The target is a phage holin of the lambda family.

Target sequence: MKHMNNTPDLWDQILSYLYQYKDQGVFAALAGLVAGLRGMYNGGGWKKTLLDAVLCAVLGWFAKDLLAFMGLNPDLAYITSVMIGYWGVEKVSGMIKGKAGVNNE

Starting minibinder: PSPEEVQLVANVAYIVDRFERAVLGLEGLGAADPDIGPEERKDDEETIADGKDLVLALNILIRRARARLAAEAQ

Predicted starting complex, target first:
């Protein structure tokens, strides 16, 4: 458990930083994996599946910041990451376009 | 203006920049593949277009947020 005893501020900072990025990695992995499974079930080309999965994973990485920017609860990042992967870039883009007032695309 | 809001807008702008670079990179990879049929090419182009539209929409929201913060500062 605890095995370091000389510089707790430094190790606390390092561990906190790693745990923070670990959460972002989980969100990205969830979004990318769900998008990949969706693409495989739909029987589309493997390249389109990869494109969509990579883009969804990037969005999942930033889920907390995106939720905060939209005025929503950042604690919903886990669910939002899964929904990003399930919906795909098309539907997420449509939702953001609606908020920005960009229509008919 | 709140320092947290200024930092949030900066973080989102950075995220959008990184997302845009990913979209453009994937667009370049798709354009270089000669084995894609017309339907796969169309599906890939739609995904890229959706990504570019998302970048446009987010940049609009960022401009609005920056304008609000500038008005609050002055």

All structures and binding outcomes here come from computation, and none has been measured.

## Design 1: position 15

Changing I to N at position 15 of the binder is predicted to be helpful. In the first helix, I15 lies against target F62 and D65, whereas N15 touches only F62. Binder V9, V12 and V16 pick up contacts with target F69, D65 and F62 respectively, so removing the branched side chain may let the helix settle closer. This becomes the running best.

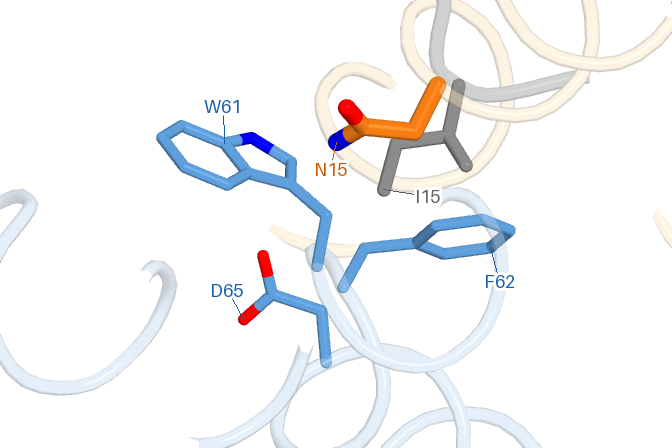
I to N at position 15 beside target W61, F62 and D65, with the old side chain gray, the new one orange and target residues blue. These views use one predicted model apiece and draw its polar contacts as dashes; the description keeps to bonds found in a majority of the models.

## Design 2: position 54

With L to W at position 54, the modelled interaction gets weaker. L54, in the binder's second helix, sits among target L59, V92, S93 and I96. Tryptophan keeps these neighbours and reaches L66, but binder D50 loses its backbone hydrogen bond to target S93, and binder V9 and I60 lose contacts too. The large ring probably nudges the chains apart, and leucine stays.

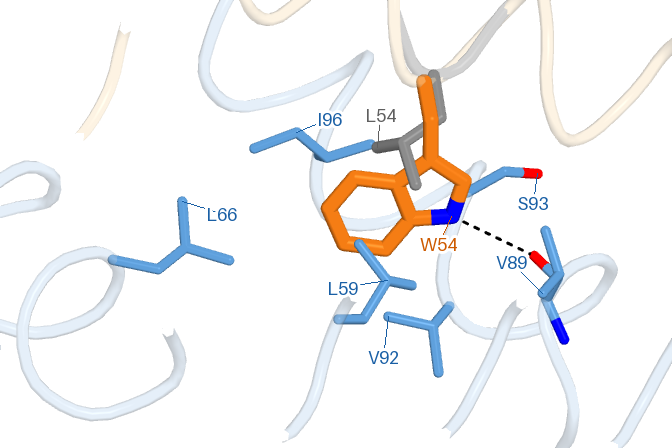
L to W at position 54, with target L59, L66, V92, S93 and I96.

## Design 3: positions 15, 50, 53 and 54

Combining N to V at position 15, D to L at 50, D to T at 53 and L to R at 54 is predicted to be very harmful. The binder can no longer be placed reliably, so its new contacts are unknown. Arginine in the hydrophobic patch around target L59 and I96 is a plausible cause, though it is not tested alone.

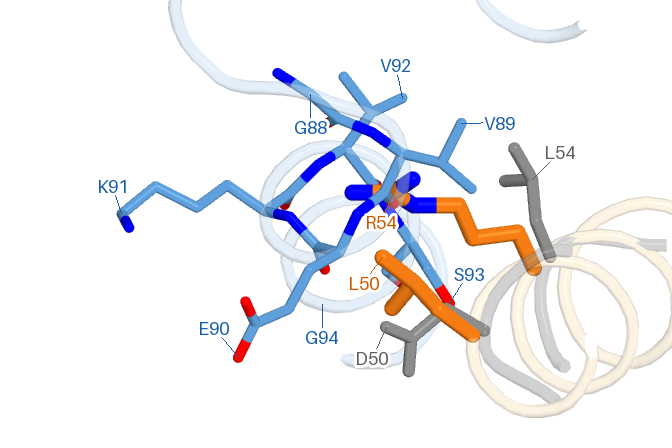
L to R at position 54 and D to L at 50, laid onto the earlier pose near target V89, E90 and S93.

## Design 4: position 22

A to T at position 22 is predicted to be harmless. Alanine only grazes target L55 and V58, while threonine rests against V58. The added contact brings no clear benefit, so the running best keeps alanine.

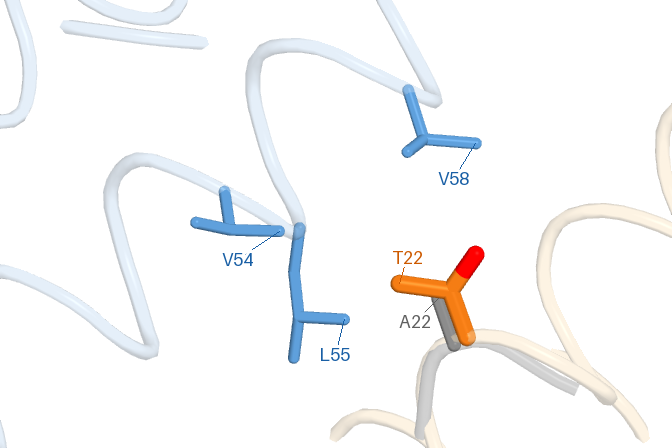
A to T at position 22, facing target V54, L55 and V58.

## Design 5: position 61

The mutation L to K at position 61 weakens the modelled interaction. Leucine meets target F69, M70, K99 and A100. Lysine swaps K99 for I96, while binder A57, I60 and R64 lose contacts with target K97 or A100. A positive charge probably fits poorly on a greasy surface bordered by lysines, and the mutation is dropped.

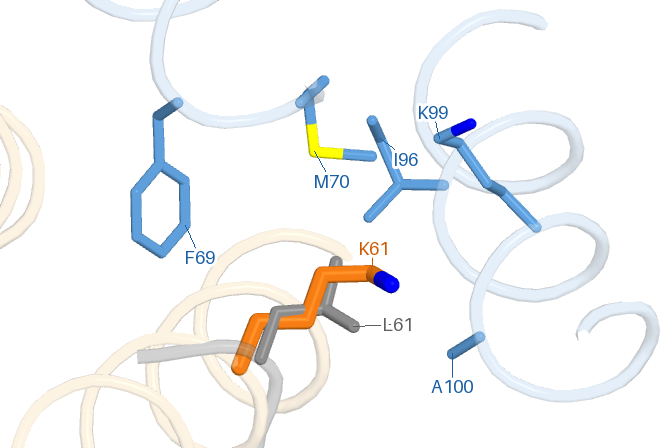
L to K at position 61, among target F69, M70, I96, K99 and A100.

## Design 6: positions 44, 54, 62 and 64

Together, D to K at position 44, L to D at 54, I to V at 62 and R to K at 64 are predicted to be harmful. Binder K44 and K64 keep their predecessors' contacts, but binder D54 loses target L59 and I96, and binder V62 hardly reaches target F69. Lost hydrophobic packing is a likely explanation. None of the mutations is kept.

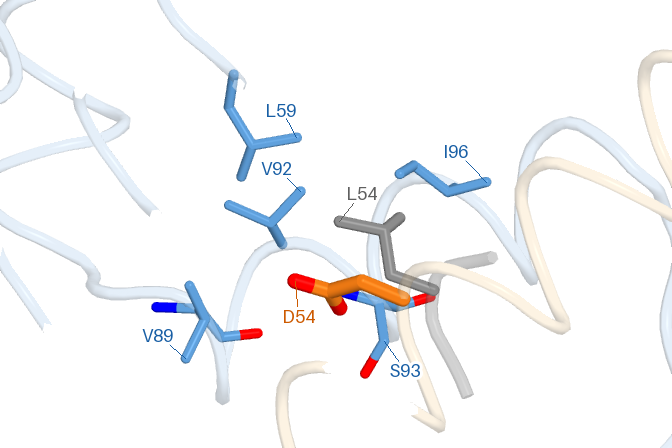
L to D at position 54, with target L59, V89, V92, S93 and I96.

## Design 7: positions 12, 15, 44 and 50

With V to I at position 12, N to G at 15, D to M at 44 and D to N at 50, the modelled interaction gets much stronger. Binder I12 adds target F62 and L66 to the D65 and F69 that valine touches, while binder G15 makes little contact. Methionine extends position 44 from target L51 to K47 and K48, and nearby binder E40 gains a hydrogen bond to the backbone of target K47. Asparagine removes a negative charge beside target E90.

Better packing on both helices could account for the gain, but this design cannot divide the credit. All four mutations enter the running best.

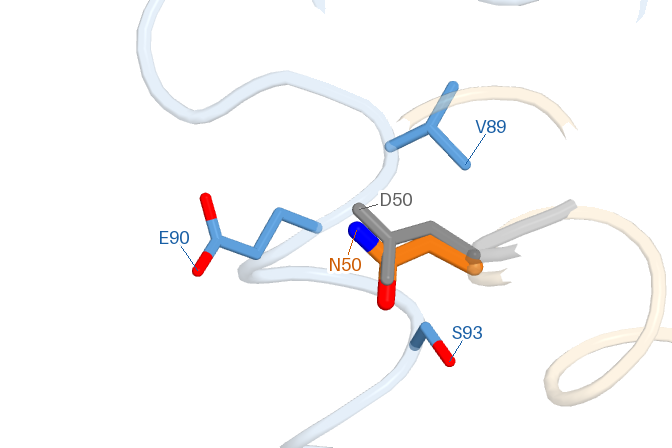
D to N at position 50, next to target V89, E90 and S93.

## Design 8: positions 12, 22, 61 and 66

The set of I to L at position 12, A to I at 22, L to I at 61 and R to E at 66 is predicted to be harmful. Binder positions 11 and 12 lose target D65, and position 61 loses target M70. Binder I22 meets target V58, while position 66 has no lasting contact either way. Side-chain shape seems to matter even among hydrophobic residues, but the cause is not isolated and the set is discarded.

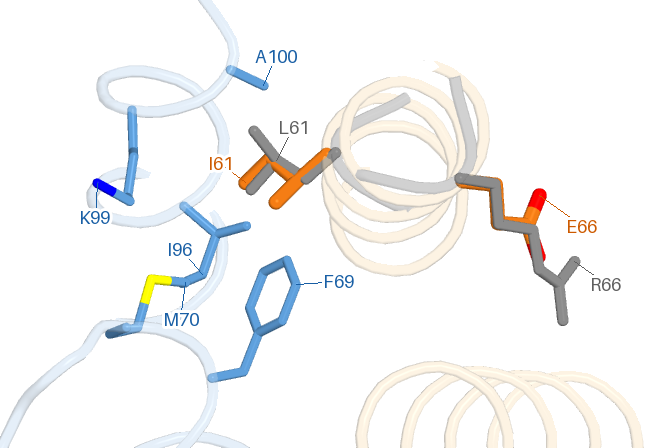
L to I at position 61 and R to E at 66, with target F69, M70, K99 and A100.

## Design 9: positions 12, 40, 57 and 62

After I to Y at position 12, E to L at 40, A to Y at 57 and I to L at 62, the modelled interaction is weaker. Binder Y12 gives up target F62 and D65, and leucine cannot make glutamate's hydrogen bonds to the backbone of target K47 and K48. These losses may outweigh the new contact between binder Y57 and target S93. The running best is unchanged.

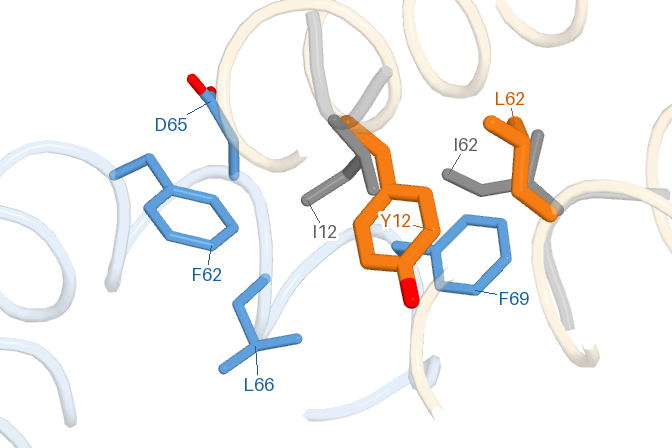
I to Y at position 12 and I to L at 62, near target F62, D65, L66 and F69.

## Design 10: position 50

Reverting N to D at position 50 is predicted to be harmless. Both residues touch target V89 and E90 and form a backbone hydrogen bond to S93. The like charge beside E90 returns at no clear cost, suggesting that the gain in design 7 comes mainly from its other mutations. Asparagine stays.

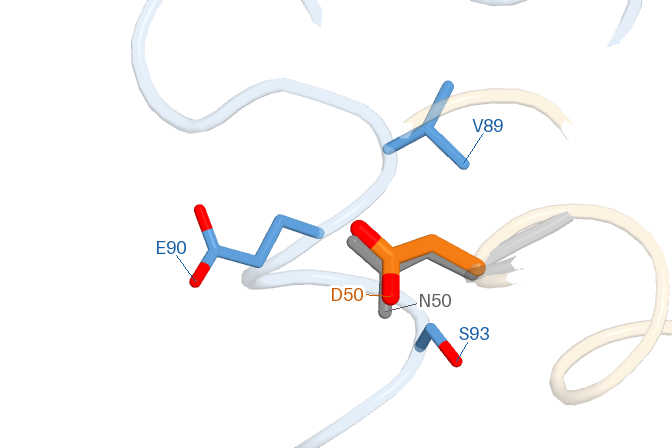
N to D at position 50, beside target V89, E90 and S93.

## Design 11: positions 12, 44, 61 and 65

Making I to M at position 12, M to E at 44, L to V at 61 and A to R at 65 weakens the modelled interaction. The first three positions lose target D65, K48 and M70 respectively, and binder E40 loses its hydrogen bond to target K47. Binder R65 bonds to the backbone of target F69, apparently without making up the difference. Nothing is carried forward.

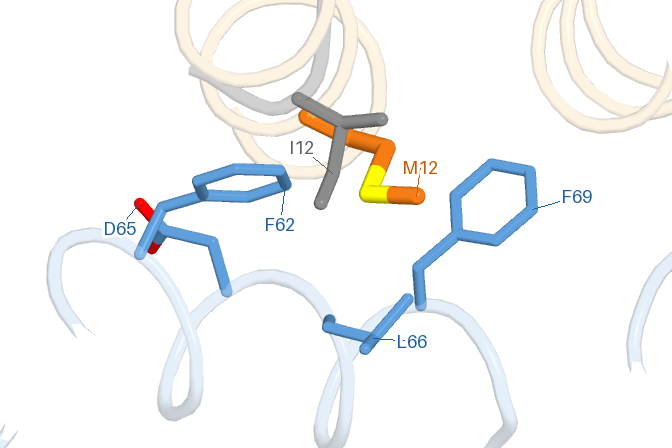
I to M at position 12, with target F62, D65, L66 and F69.

## Design 12: positions 11, 36, 40 and 64

N to D at position 11, I to V at 36, E to Y at 40 and R to K at 64 are jointly predicted to be very harmful. Aspartate puts a like charge beside target D65, where asparagine sat. The shorter valine in the binder's loop scarcely reaches target K47, and tyrosine loses the hydrogen bonds to the backbone of K47 and K48. Binder K64 still bonds to target A100, making the other three mutations likelier causes. All are dropped.

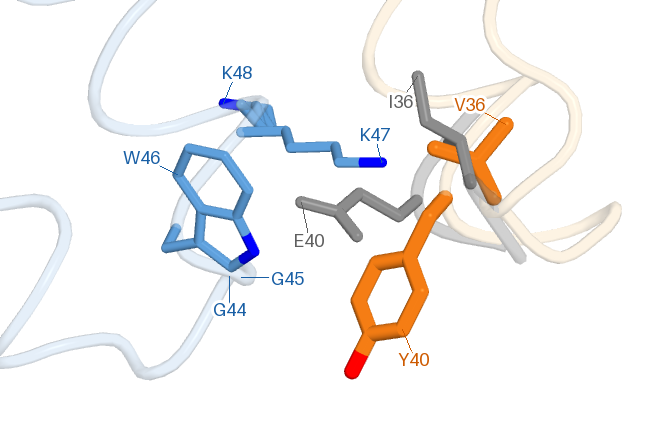
E to Y at position 40 and I to V at 36, near target G45, K47 and K48.

## Design 13: positions 35, 48, 57 and 62

With D to I at position 35, I to T at 48, A to K at 57 and I to M at 62, the modelled interaction gets far weaker. In the running best, positions 48 and 62 cover target L51 and F69, and position 57 meets target I96 and K97. A lysine there might be crowded or repelled, but the predicted complex is too uncertain to tell. The set is rejected.

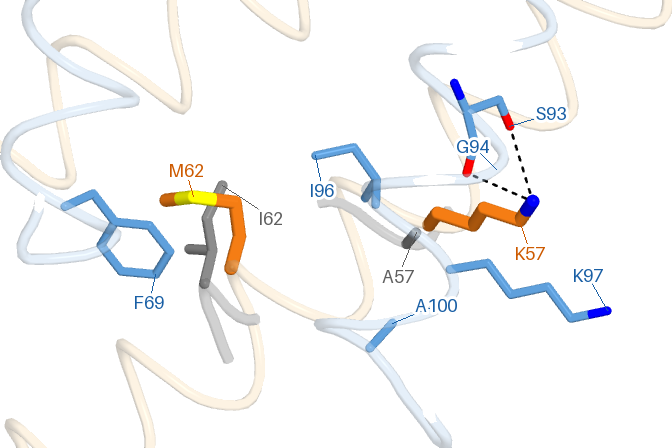
A to K at position 57 and I to M at 62, with target F69, I96 and K97.

## Design 14: position 54

L to F at position 54 is predicted to be harmless. Phenylalanine keeps leucine's contacts and adds target F62, while binder L58 gains target L66 and F69. The site appears to accommodate a phenyl ring more easily than the larger tryptophan. With no clear gain, leucine remains.

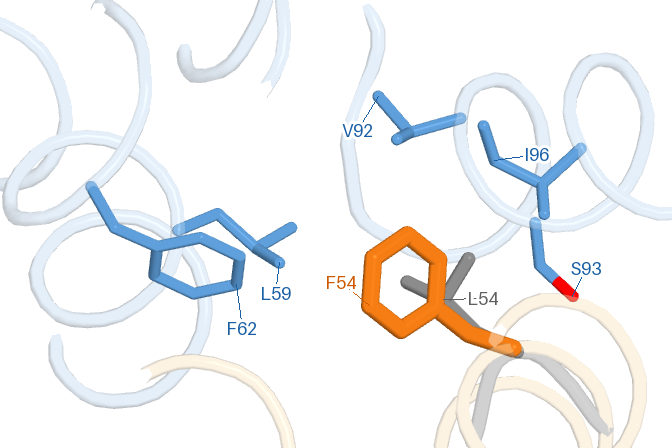
L to F at position 54, among target L59, F62, V92, S93 and I96.

## Design 15: position 53

The modelled interaction is about the same after D to T at position 53. Threonine still touches target K97 but loses the salt bridge, and binder N50 loses its backbone hydrogen bond to target S93. Neither seems essential, perhaps because water competes for such polar contacts. The running best keeps aspartate.

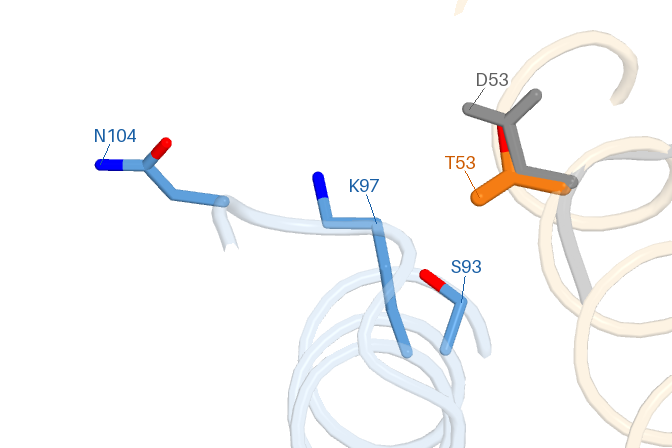
D to T at position 53, with target S93, K97 and N104.

## Design 16: positions 8, 40, 51 and 57

Introducing L to E at position 8, E to D at 40, G to I at 51 and A to V at 57 is predicted to be very harmful. No trustworthy binding arrangement emerges, leaving only the old contacts as clues. Binder L8 lies against target D65, A68 and F69, an unpromising place for an acid, and extra bulk at 51 and 57 could crowd target V89 and I96. None of this is kept.

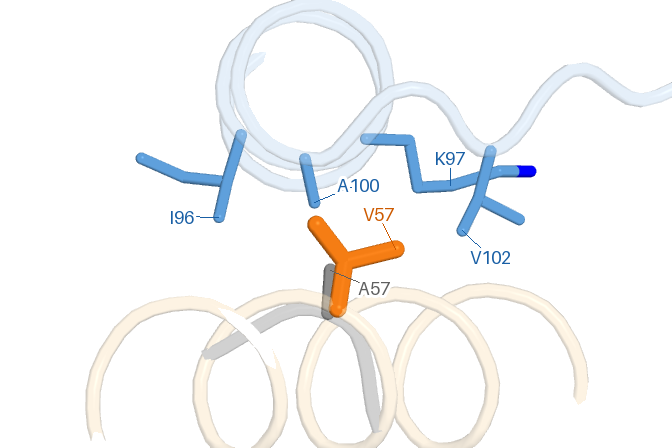
A to V at position 57, laid onto the earlier pose beside target I96, K97, A100 and V102.

## Design 17: position 62

On its own, I to L at position 62 is predicted to be harmless. Either side chain rests on target F69, so this mutation alone is unlikely to explain design 9. Isoleucine is retained.

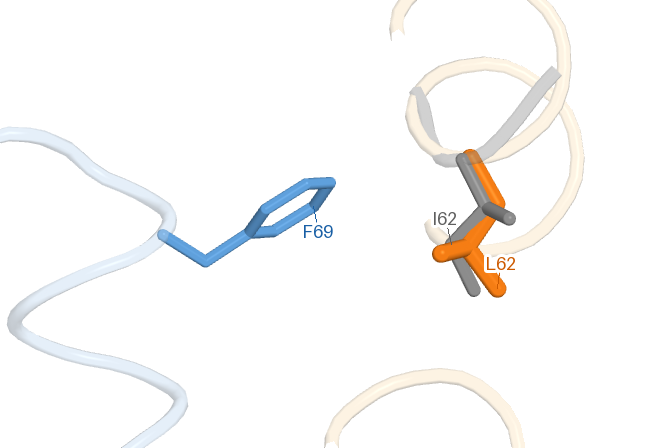
I to L at position 62, next to target F69.

## Design 18: position 12

I to L at position 12 leaves the modelled interaction essentially unchanged. Leucine loses target D65 but holds F62, L66 and F69. The decline in design 8 therefore probably needs its other mutations. The running best keeps isoleucine.

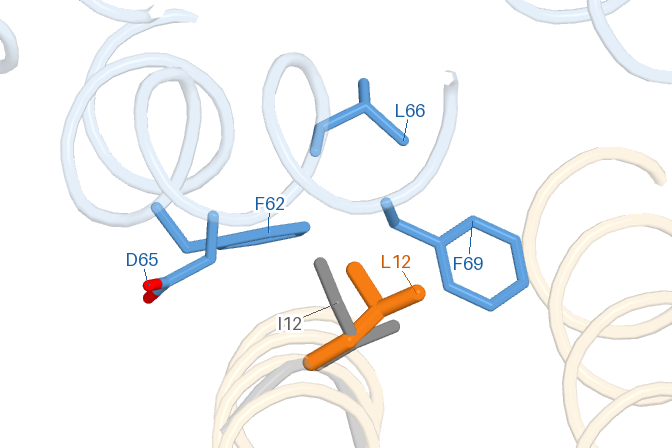
I to L at position 12, facing target F62, D65, L66 and F69.

## Design 19: positions 12, 22, 51 and 66

As a group, I to V at position 12, A to T at 22, G to A at 51 and R to E at 66 are predicted to be harmless. Valine loses target F62, threonine meets target V58, alanine only brushes target L55 and V89, and position 66 stays clear of the interface. Isoleucine at 12 thus looks dispensable in this combination, but the running best stands.

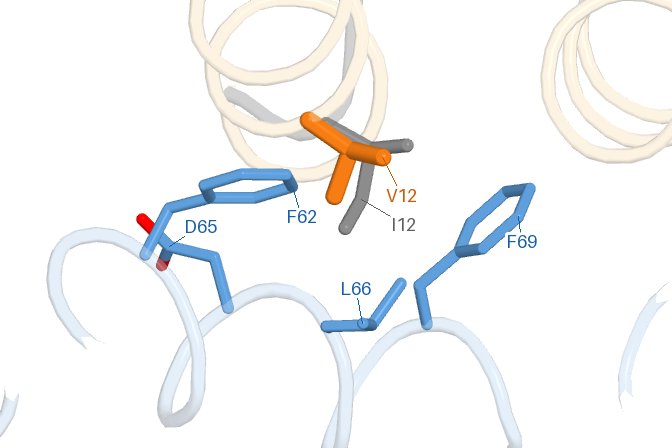
I to V at position 12, beside target F62, D65, L66 and F69.

## What the predictions favor

The overall best is design 7, whose modelled interaction is much stronger than that of the start: PSPEEVQLVANIAYGVDRFERAVLGLEGLGAADPDIGPEERKDMEETIANGKDLVLALNILIRRARARLAAEAQ

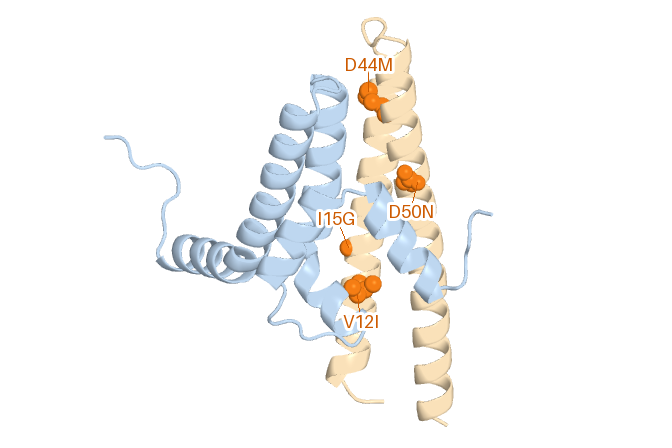
The whole final complex, with the target pale blue, the binder pale orange and side chains that differ from the start as orange spheres.

The predictions favor a hydrophobic face spread over both binder helices. On the first, L8 and I12 cover the area around target F69, while binder F19, V23 and L26 line up along target L55. Position 12 accepts isoleucine or leucine, and valine in one combination. Position 15 does better with asparagine than isoleucine, and is glycine in the best design. On the second helix, position 54 suits leucine or phenylalanine, 61 does best with a leucine reaching target M70, and 62 takes isoleucine or leucine.

Around target K47 and K48, the favored binder has I36, a hydrogen-bonding E40 and M44. Positions 51 and 57 appear best kept small. Both conclusions rest on grouped mutations, whereas single mutations show that the negative charges at binder positions 50 and 53 make little predicted difference.

The predictions argue against tryptophan at binder position 54 and lysine at 61. Less directly, they also disfavor charged residues at 54 and acids at 8 or 11, beside target D65.